The target is a DUF4252 domain-containing protein from Prevotellaceae, possibly one domain of it: MLTMLPIWGCAQAQQGLNVGALFDGKVVTKAQMRDAEVVEVKVKGRALSKYNLDFYRSYGFQATPEQKAKVDEMVERDRQNAVSSETTRKDGGTTVILTMTPDGPVNRFLCYIAKHNGKRTTLNVVYMEGRVRNIGELRRLIK

The starting binder was a 113-residue nanobody: QVQLVESGGGLVQPGRSLRLSCAASGYTISFRIMAWYRQAPGKQRELVASILSPESTDYADSVKGRFTISRDNGKNTVYLQMNSLKPEDTAVYYCNVFGSDYWGQGTQVTVSS

Backbone model:
Amino acid sequence: MLTMLPIWGCAQAQQGLNVGALFDGKVVTKAQMRDAEVVEVKVKGRALSKYNLDFYRSYGFQATPEQKAKVDEMVERDRQNAVSSETTRKDGGTTVILTMTPDGPVNRFLCYIAKHNGKRTTLNVVYMEGRVRNIGELRRLIK
Amino acid sequence: QVQLVESGGGLVQPGRSLRLSCAASGYTISFRIMAWYRQAPGKQRELVASILSPESTDYADSVKGRFTISRDNGKNTVYLQMNSLKPEDTAVYYCNVFGSDYWGQGTQVTVSS
Repeated sequence: MLTMLPIWGCAQAQQGLNVGALFDGKVVTKAQMRDAEVVEVKVKGRALSKYNLDFYRSYGFQATPEQKAKVDEMVERDRQNAVSSETTRKDGGTTVILTMTPDGPVNRFLCYIAKHNGKRTTLNVVYMEGRVRNIGELRRLIK
Repeated sequence: QVQLVESGGGLVQPGRSLRLSCAASGYTISFRIMAWYRQAPGKQRELVASILSPESTDYADSVKGRFTISRDNGKNTVYLQMNSLKPEDTAVYYCNVFGSDYWGQGTQVTVSS
């Protein structure tokens, strides 16, 4: 039985994002997870209250060129549907921040960081939902 | 390989200060919640401090006002400034990616006269 969501009934925020396929294991298979060095985090509810977040999810791994191409395509599709986007290229890496359409009073953000690491690229995809202070806070985290 | 390496522990007298560092490699800490935990002999590991951003931090009640967590994303490093140390702060201190199984090996802090 799934935990009930606190506001506006059932939240499906991640289902509306193309990068959801990454979180759902459609880019890195279970057999590939060790070699890809997957680091996955999902936190929600009161554990996040001190951060003004309602939901935080991240997926990090060492991507092959094929895997990176798939994630890049997913991020690009989400960027085309974003309210705004910011891209920074620095020190052999790329950071993309997407501000997604809010879900009622809930702001939604997608952060994508790609940094070359020899023959693989370290990819980190972070999805956050929160109410109030997240845009300015996110921009400071890039620095 | 994802690695977290703690440093800065030692033996100090009560009332003194230490600064712990956690250097991350194979993993970027940007946009991640990072945490310090500690474990004293015979006790469960407890959260000491966590940080998402300079404005979004959390502390255990026992260390509020004495400890400060900070981060330098450019150096991929998290810090714990520990002031006014007490014998009850004696523990192994661990760096952690909050919500994950990724832990450092720990650094010993001993506060004793």

The site spanned a set of target strands, bearing Tyr56, Ile97, Ile113 and Val126, and a helix bearing Glu137, Leu138, Arg140 and Leu141. Lys50 and Tyr51 lay in a neighboring loop. The nanobody met this surface mostly through its CDR1 and CDR2 loops, and its residues are numbered sequentially here, without an antibody scheme.

Nothing was measured: the structures are models, and every effect on binding reflects how a structure predictor judged the interface. Each step was compared with the baseline, the best design up to that point.

The first substitution was I33L, in CDR1, where the binder's Ile33 rested against the target's Tyr51. It was predicted to impair binding severely. The variant could not be placed reliably on the target, so its contacts are unknown. Leucine is the same size as isoleucine but branches farther from the backbone, and that shape may fit poorly here.

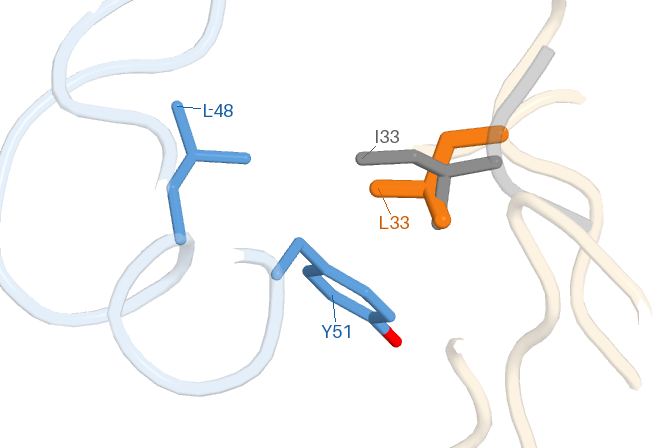
I33L beside the target's Leu48 and Tyr51, with the old side chain in gray, the new one in orange and target residues in blue. The close-ups each come from a single predicted structure, whose polar contacts are dashed; the text goes by what most predictions agree on, which may be fewer bonds.

Next came F31Y, also in CDR1. The binder's Phe31 sat in a pocket formed by the target's Thr95, Ile97, Cys111, Ile113, Val126, Leu138, Leu141 and Ile142, while its backbone hydrogen-bonded to Tyr56. Tyrosine was predicted to impair binding, and no trustworthy pose emerged. Its hydroxyl probably asks for extra room and a polar partner, both scarce in this largely hydrophobic pocket.

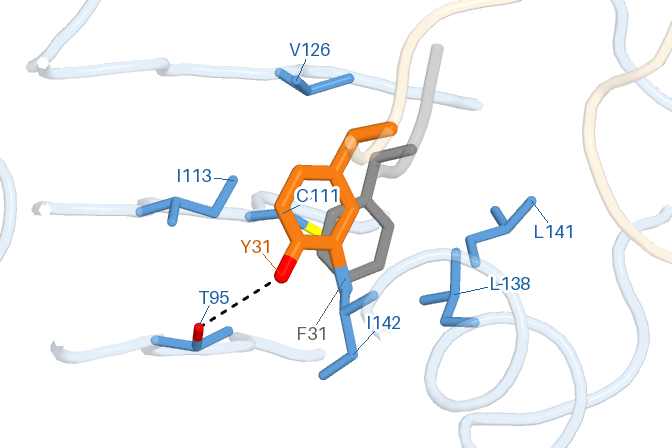
F31Y among target residues including Cys111, Ile113, Val126 and Leu138.

F31W put tryptophan in place of that same pocket-filling phenylalanine. The prediction was impaired binding, again with an uncertain placement. The double ring may simply be too large, and Phe31 stayed.

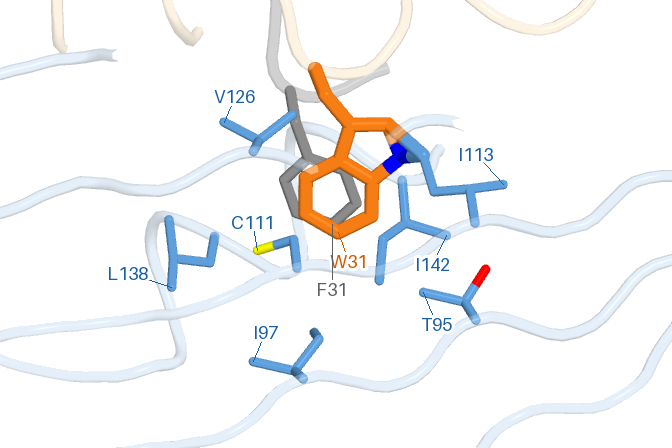
F31W with target residues including Thr95, Ile97, Ile113 and Ile142.

In CDR2, L52F changed a binder leucine that lay against the target's Tyr51 and Leu141. This substitution was predicted to improve binding, and it entered the baseline. Phe52 kept both partners and also reached Met128, Glu137 and Leu138. Elsewhere, the binder's Gly74 gained a backbone hydrogen bond to the target's Lys143, while Ser53 and Glu55 lost their packing against the helix. The broad ring likely covered hydrophobic surface that leucine had left unfilled.

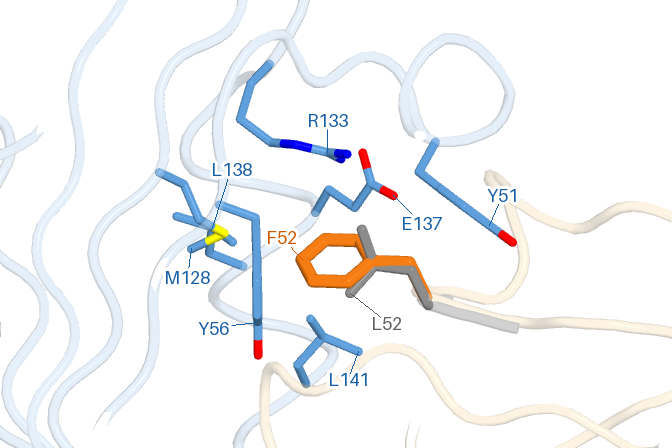
L52F with target residues including Tyr51, Met128, Leu138 and Leu141.

With Phe52 in place, F31W was tried again, the binder's Phe31 still occupying its hydrophobic pocket. Here it was predicted to impair binding sharply. Trp31 kept the backbone bond to the target's Tyr56 and reached Met128, but lost Thr95 and Val126. The binder's Phe52 also gave up Glu137 and Leu138 and met Leu53. This suggests that the larger ring sat differently in the pocket and disturbed its neighbor.

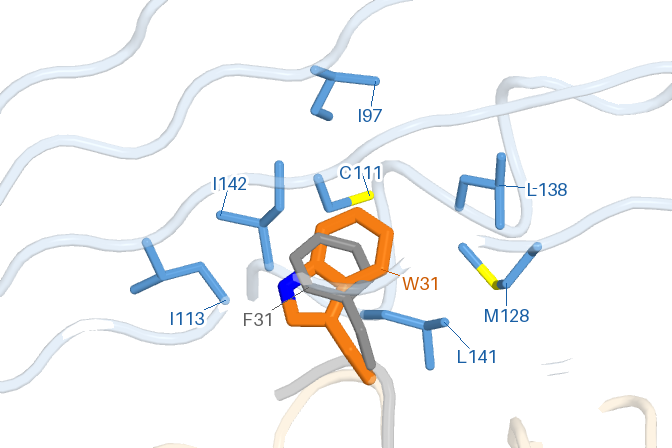
F31W with target residues including Ile97, Cys111, Met128 and Leu138.

T28S removed a methyl group from a CDR1 threonine that touched the target's Asn124. Predicted binding was essentially unchanged. Ser28 only grazed Ile113, Lys115 and Asn124, so the methyl seems to have contributed little. The baseline kept threonine.

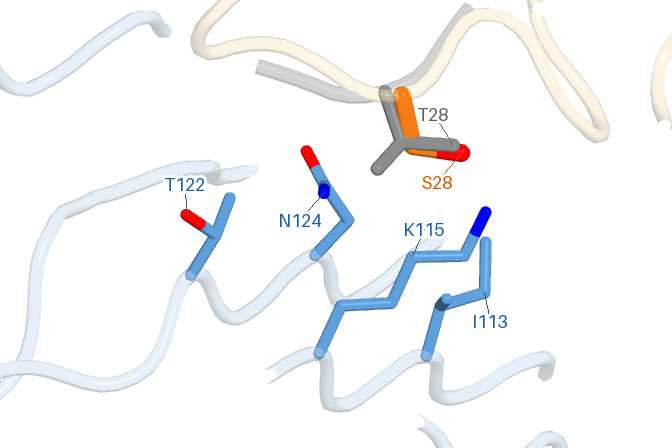
T28S near the target's Ile113, Lys115, Thr122 and Asn124.

F52Y added a hydroxyl to the binder ring lying against the target's Tyr51, Met128, Glu137, Leu138 and Leu141. The model predicted that this would greatly impair binding, and it found no dependable pose. As at position 31, burying a polar tip among mostly hydrophobic side chains is a plausible cost.

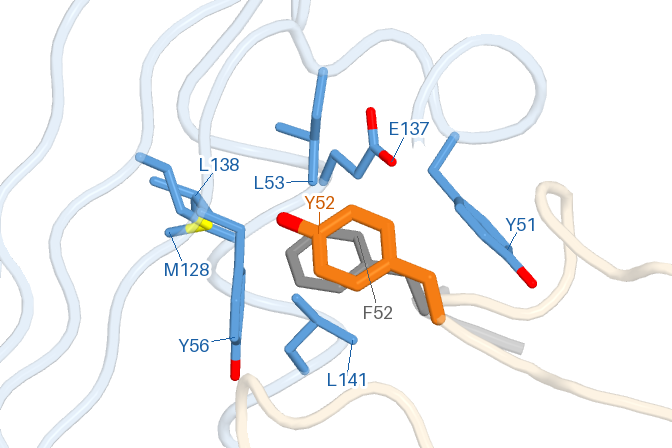
F52Y with target residues including Tyr51, Tyr56, Met128 and Leu138.

Back in CDR1, S30L enlarged a serine that only brushed the target's Ile113 and Leu141. No real change in binding was predicted, and serine was retained. Leu30 did settle against Leu141, but the binder's Gly74 lost its bond to Lys143, and its Tyr102 lost contact with Val38 and Val39. The gain and the losses may have canceled out.

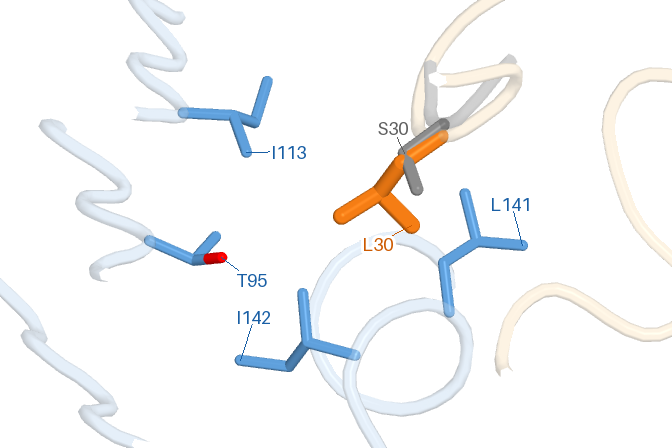
S30L near the target's Thr95, Ile113, Leu141 and Ile142.

I51L altered a CDR2 residue that had no consistent contact with the target. It was predicted to impair binding heavily. Leu51 made no steady contact either, but the binder's Phe52 traded the target's Leu138 for Leu53, and the bond from Gly74 to Lys143 disappeared. Direct contacts cannot explain this result, though Ile51 may support the loop that presents Phe52.

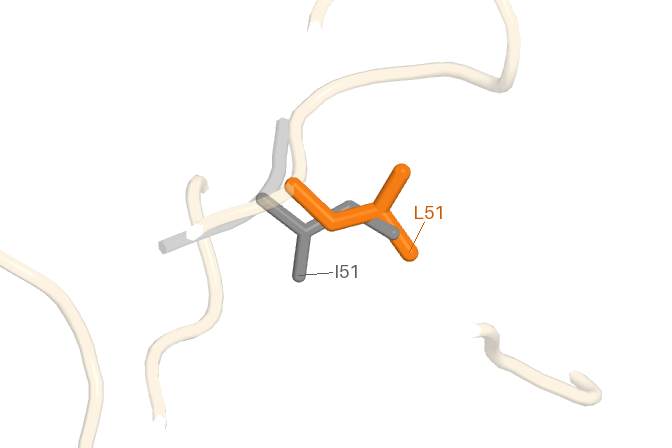
I51L, with no target residue close enough to be drawn.

E55D shortened a CDR2 glutamate that formed a salt bridge with the target's Arg140 while sitting near the like-charged Glu137. Binding was predicted to stay about level, so Glu55 remained. Asp55 kept the salt bridge without the close approach to Glu137, which suggests that the charge mattered more than the length.

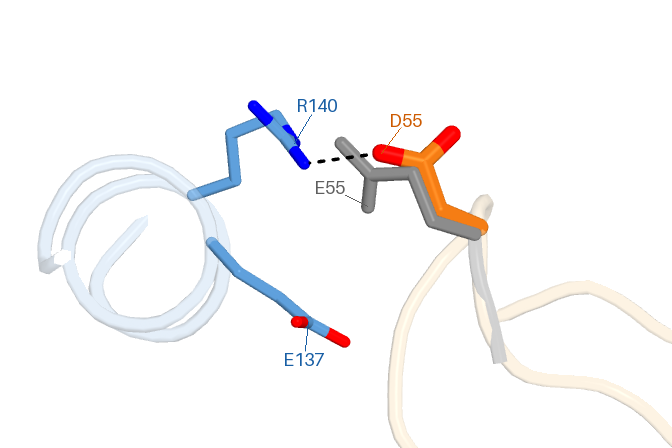
E55D beside the target's Glu137 and Arg140.

The binder's Ser50, in CDR2, touched and hydrogen-bonded to the target's Tyr51, and S50R replaced it with a long, positive side chain. Arginine was predicted to impair binding drastically. The variant had no credible placement, so any explanation is tentative: it may have crowded Tyr51 or been repelled by the target's Lys50.

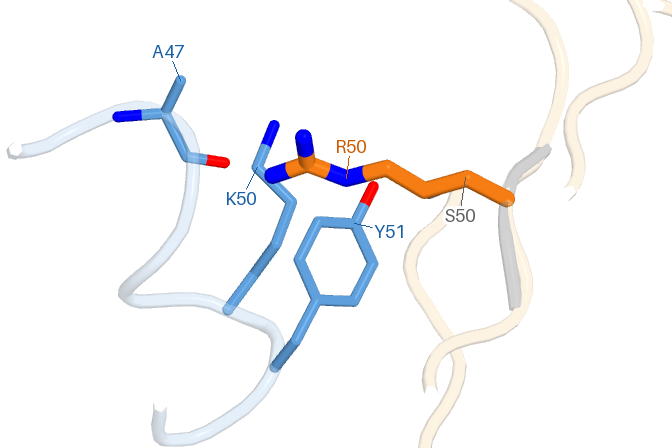
S50R, with the variant laid onto the earlier design's pose, near the target's Ala47, Lys50 and Tyr51.

E55K reversed the charge of the binder residue that paired with the target's Arg140 and lay close to Glu137. The substitution was predicted to impair binding by a wide margin. Lys55 found no lasting partner, not even Glu137. The binder's Phe52 and Ser56 also lost their contacts with Glu137, and Gly74 lost Lys143. Since aspartate was tolerated, the likely cause was exchanging a salt bridge for a positive charge near Arg140.

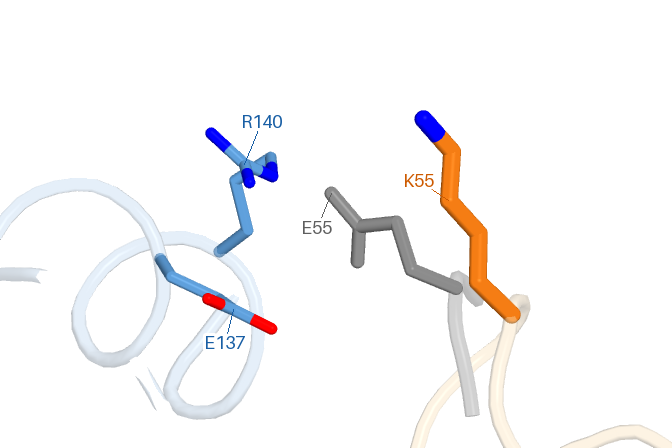
E55K beside the target's Glu137 and Arg140.

S50D placed an acid where the binder's serine hydrogen-bonded to the target's Tyr51. This was predicted to impair binding strongly. Yet Asp50 kept a hydrogen bond to Tyr51 and added a salt bridge to the target's Lys50, losing only the packing against Tyr51. The contacts hardly account for so large a drop. Perhaps stripping water from a charged group cost more than the salt bridge returned.

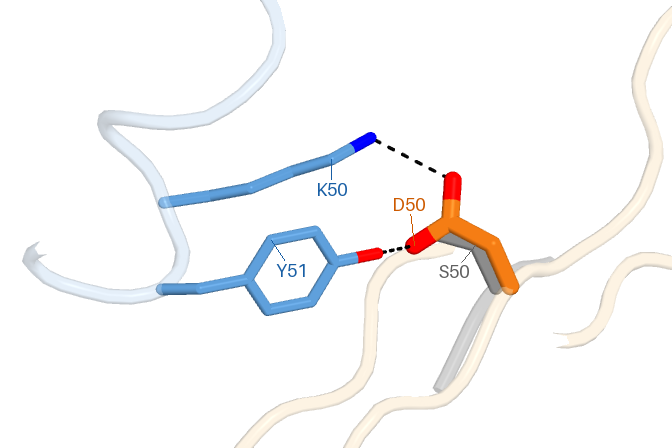
S50D with the target's Lys50 and Tyr51.

In CDR1, R32Q replaced an arginine that hydrogen-bonded to the target's Ser58 and Asn124 and leaned on the latter. Glutamine was predicted to improve binding, and it joined Phe52 in the baseline. Gln32 hydrogen-bonded to Tyr56 and Ser58. The backbone of the binder's Thr28 now bonded to Asn124, and its Ile33 gained contact with Tyr56, although Tyr102 lost its bond to Val38. A shorter, neutral side chain may have let CDR1 sit more snugly on the strands while still supplying hydrogen bonds.

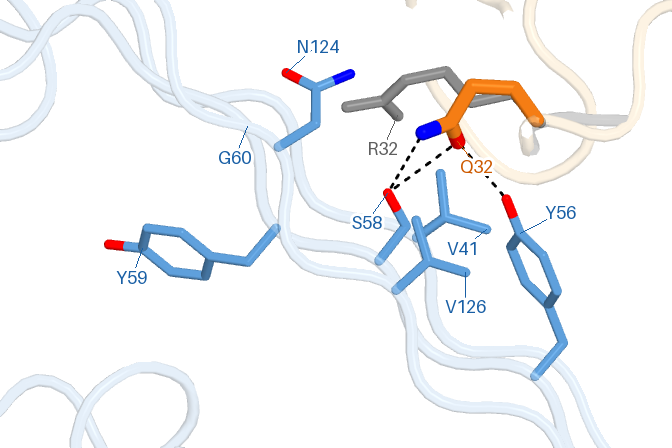
R32Q with target residues including Tyr56, Ser58 and Asn124.

On this baseline, S50W swapped the serine bonded to the target's Tyr51 for a bulky aromatic residue. It was predicted to impair binding. Trp50 lay against Ala47 and Tyr51 but lacked the hydrogen bond, and the binder's Val2 lost a backbone bond to Glu37. Taken with arginine and aspartate, this suggests that the position suits a small, uncharged hydrogen-bonding group.

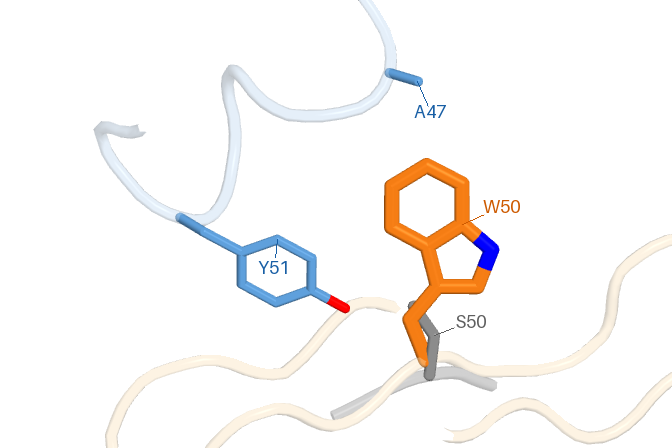
S50W with the target's Ala47 and Tyr51.

E55D was then revisited alongside Gln32, with the binder's Glu55 still bridging to the target's Arg140 near Glu137. Once more, predicted binding scarcely moved. Asp55 preserved the salt bridge, so either acid seemed adequate, and the baseline kept glutamate.

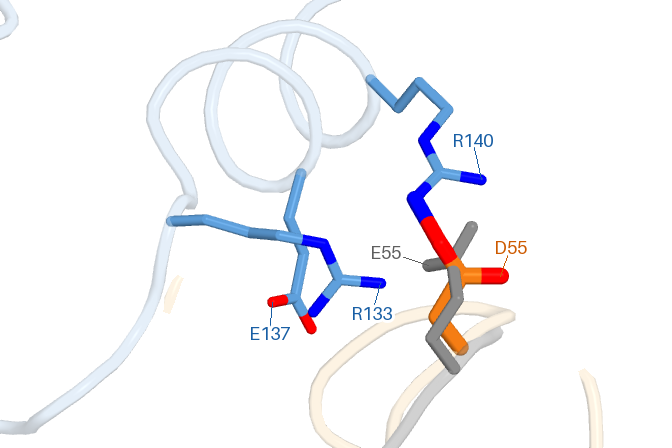
E55D near the target's Arg133, Glu137 and Arg140.

F52I exchanged the binder ring touching the target's Tyr51, Met128, Leu138 and Leu141 for a smaller, branched side chain. Isoleucine was predicted to impair binding substantially. It reached only Tyr51 and Leu141, as the original leucine had, and the binder's Ser53 left Glu137 for Leu141. Hydrophobicity alone was apparently insufficient without the reach to Met128 and Leu138.

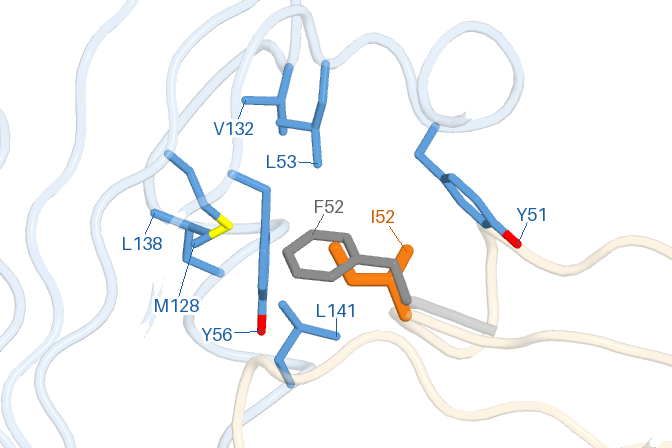
F52I with target residues including Tyr51, Met128, Leu138 and Leu141.

The best design overall carried L52F and R32Q. It was predicted to bind far better than the starting nanobody, and its interface was modelled with confidence.

Its sequence was: QVQLVESGGGLVQPGRSLRLSCAASGYTISFQIMAWYRQAPGKQRELVASIFSPESTDYADSVKGRFTISRDNGKNTVYLQMNSLKPEDTAVYYCNVFGSDYWGQGTQVTVSS

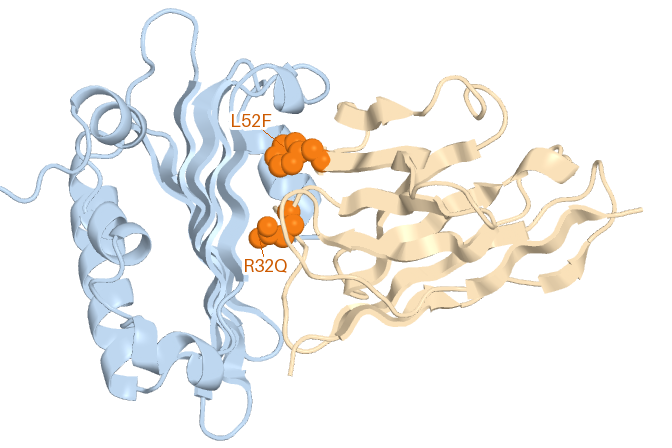
The whole final complex, with the target in pale blue, the binder in pale orange and the side chains that differ from the start as orange spheres.

For this target, the predictions favor a binder anchored by phenylalanines at positions 31 and 52. Phe31 belongs in the pocket around the target's Ile97, Cys111, Ile113 and Val126, and Phe52 across Tyr51, Met128, Leu138 and Leu141. They disfavor tyrosine at either position, tryptophan at 31, and leucine or isoleucine at 52.

Around those anchors, they favor a neutral glutamine at binder position 32 for the target's Tyr56 and Ser58, a small serine at 50 for Tyr51, and either acid at 55 for Arg140. Charge or bulk at 50 and lysine at 55 are best avoided. Binder positions 28 and 30 tolerated the substitutions tried, whereas 33 and 51 favored keeping isoleucine, with even leucine predicted to be costly.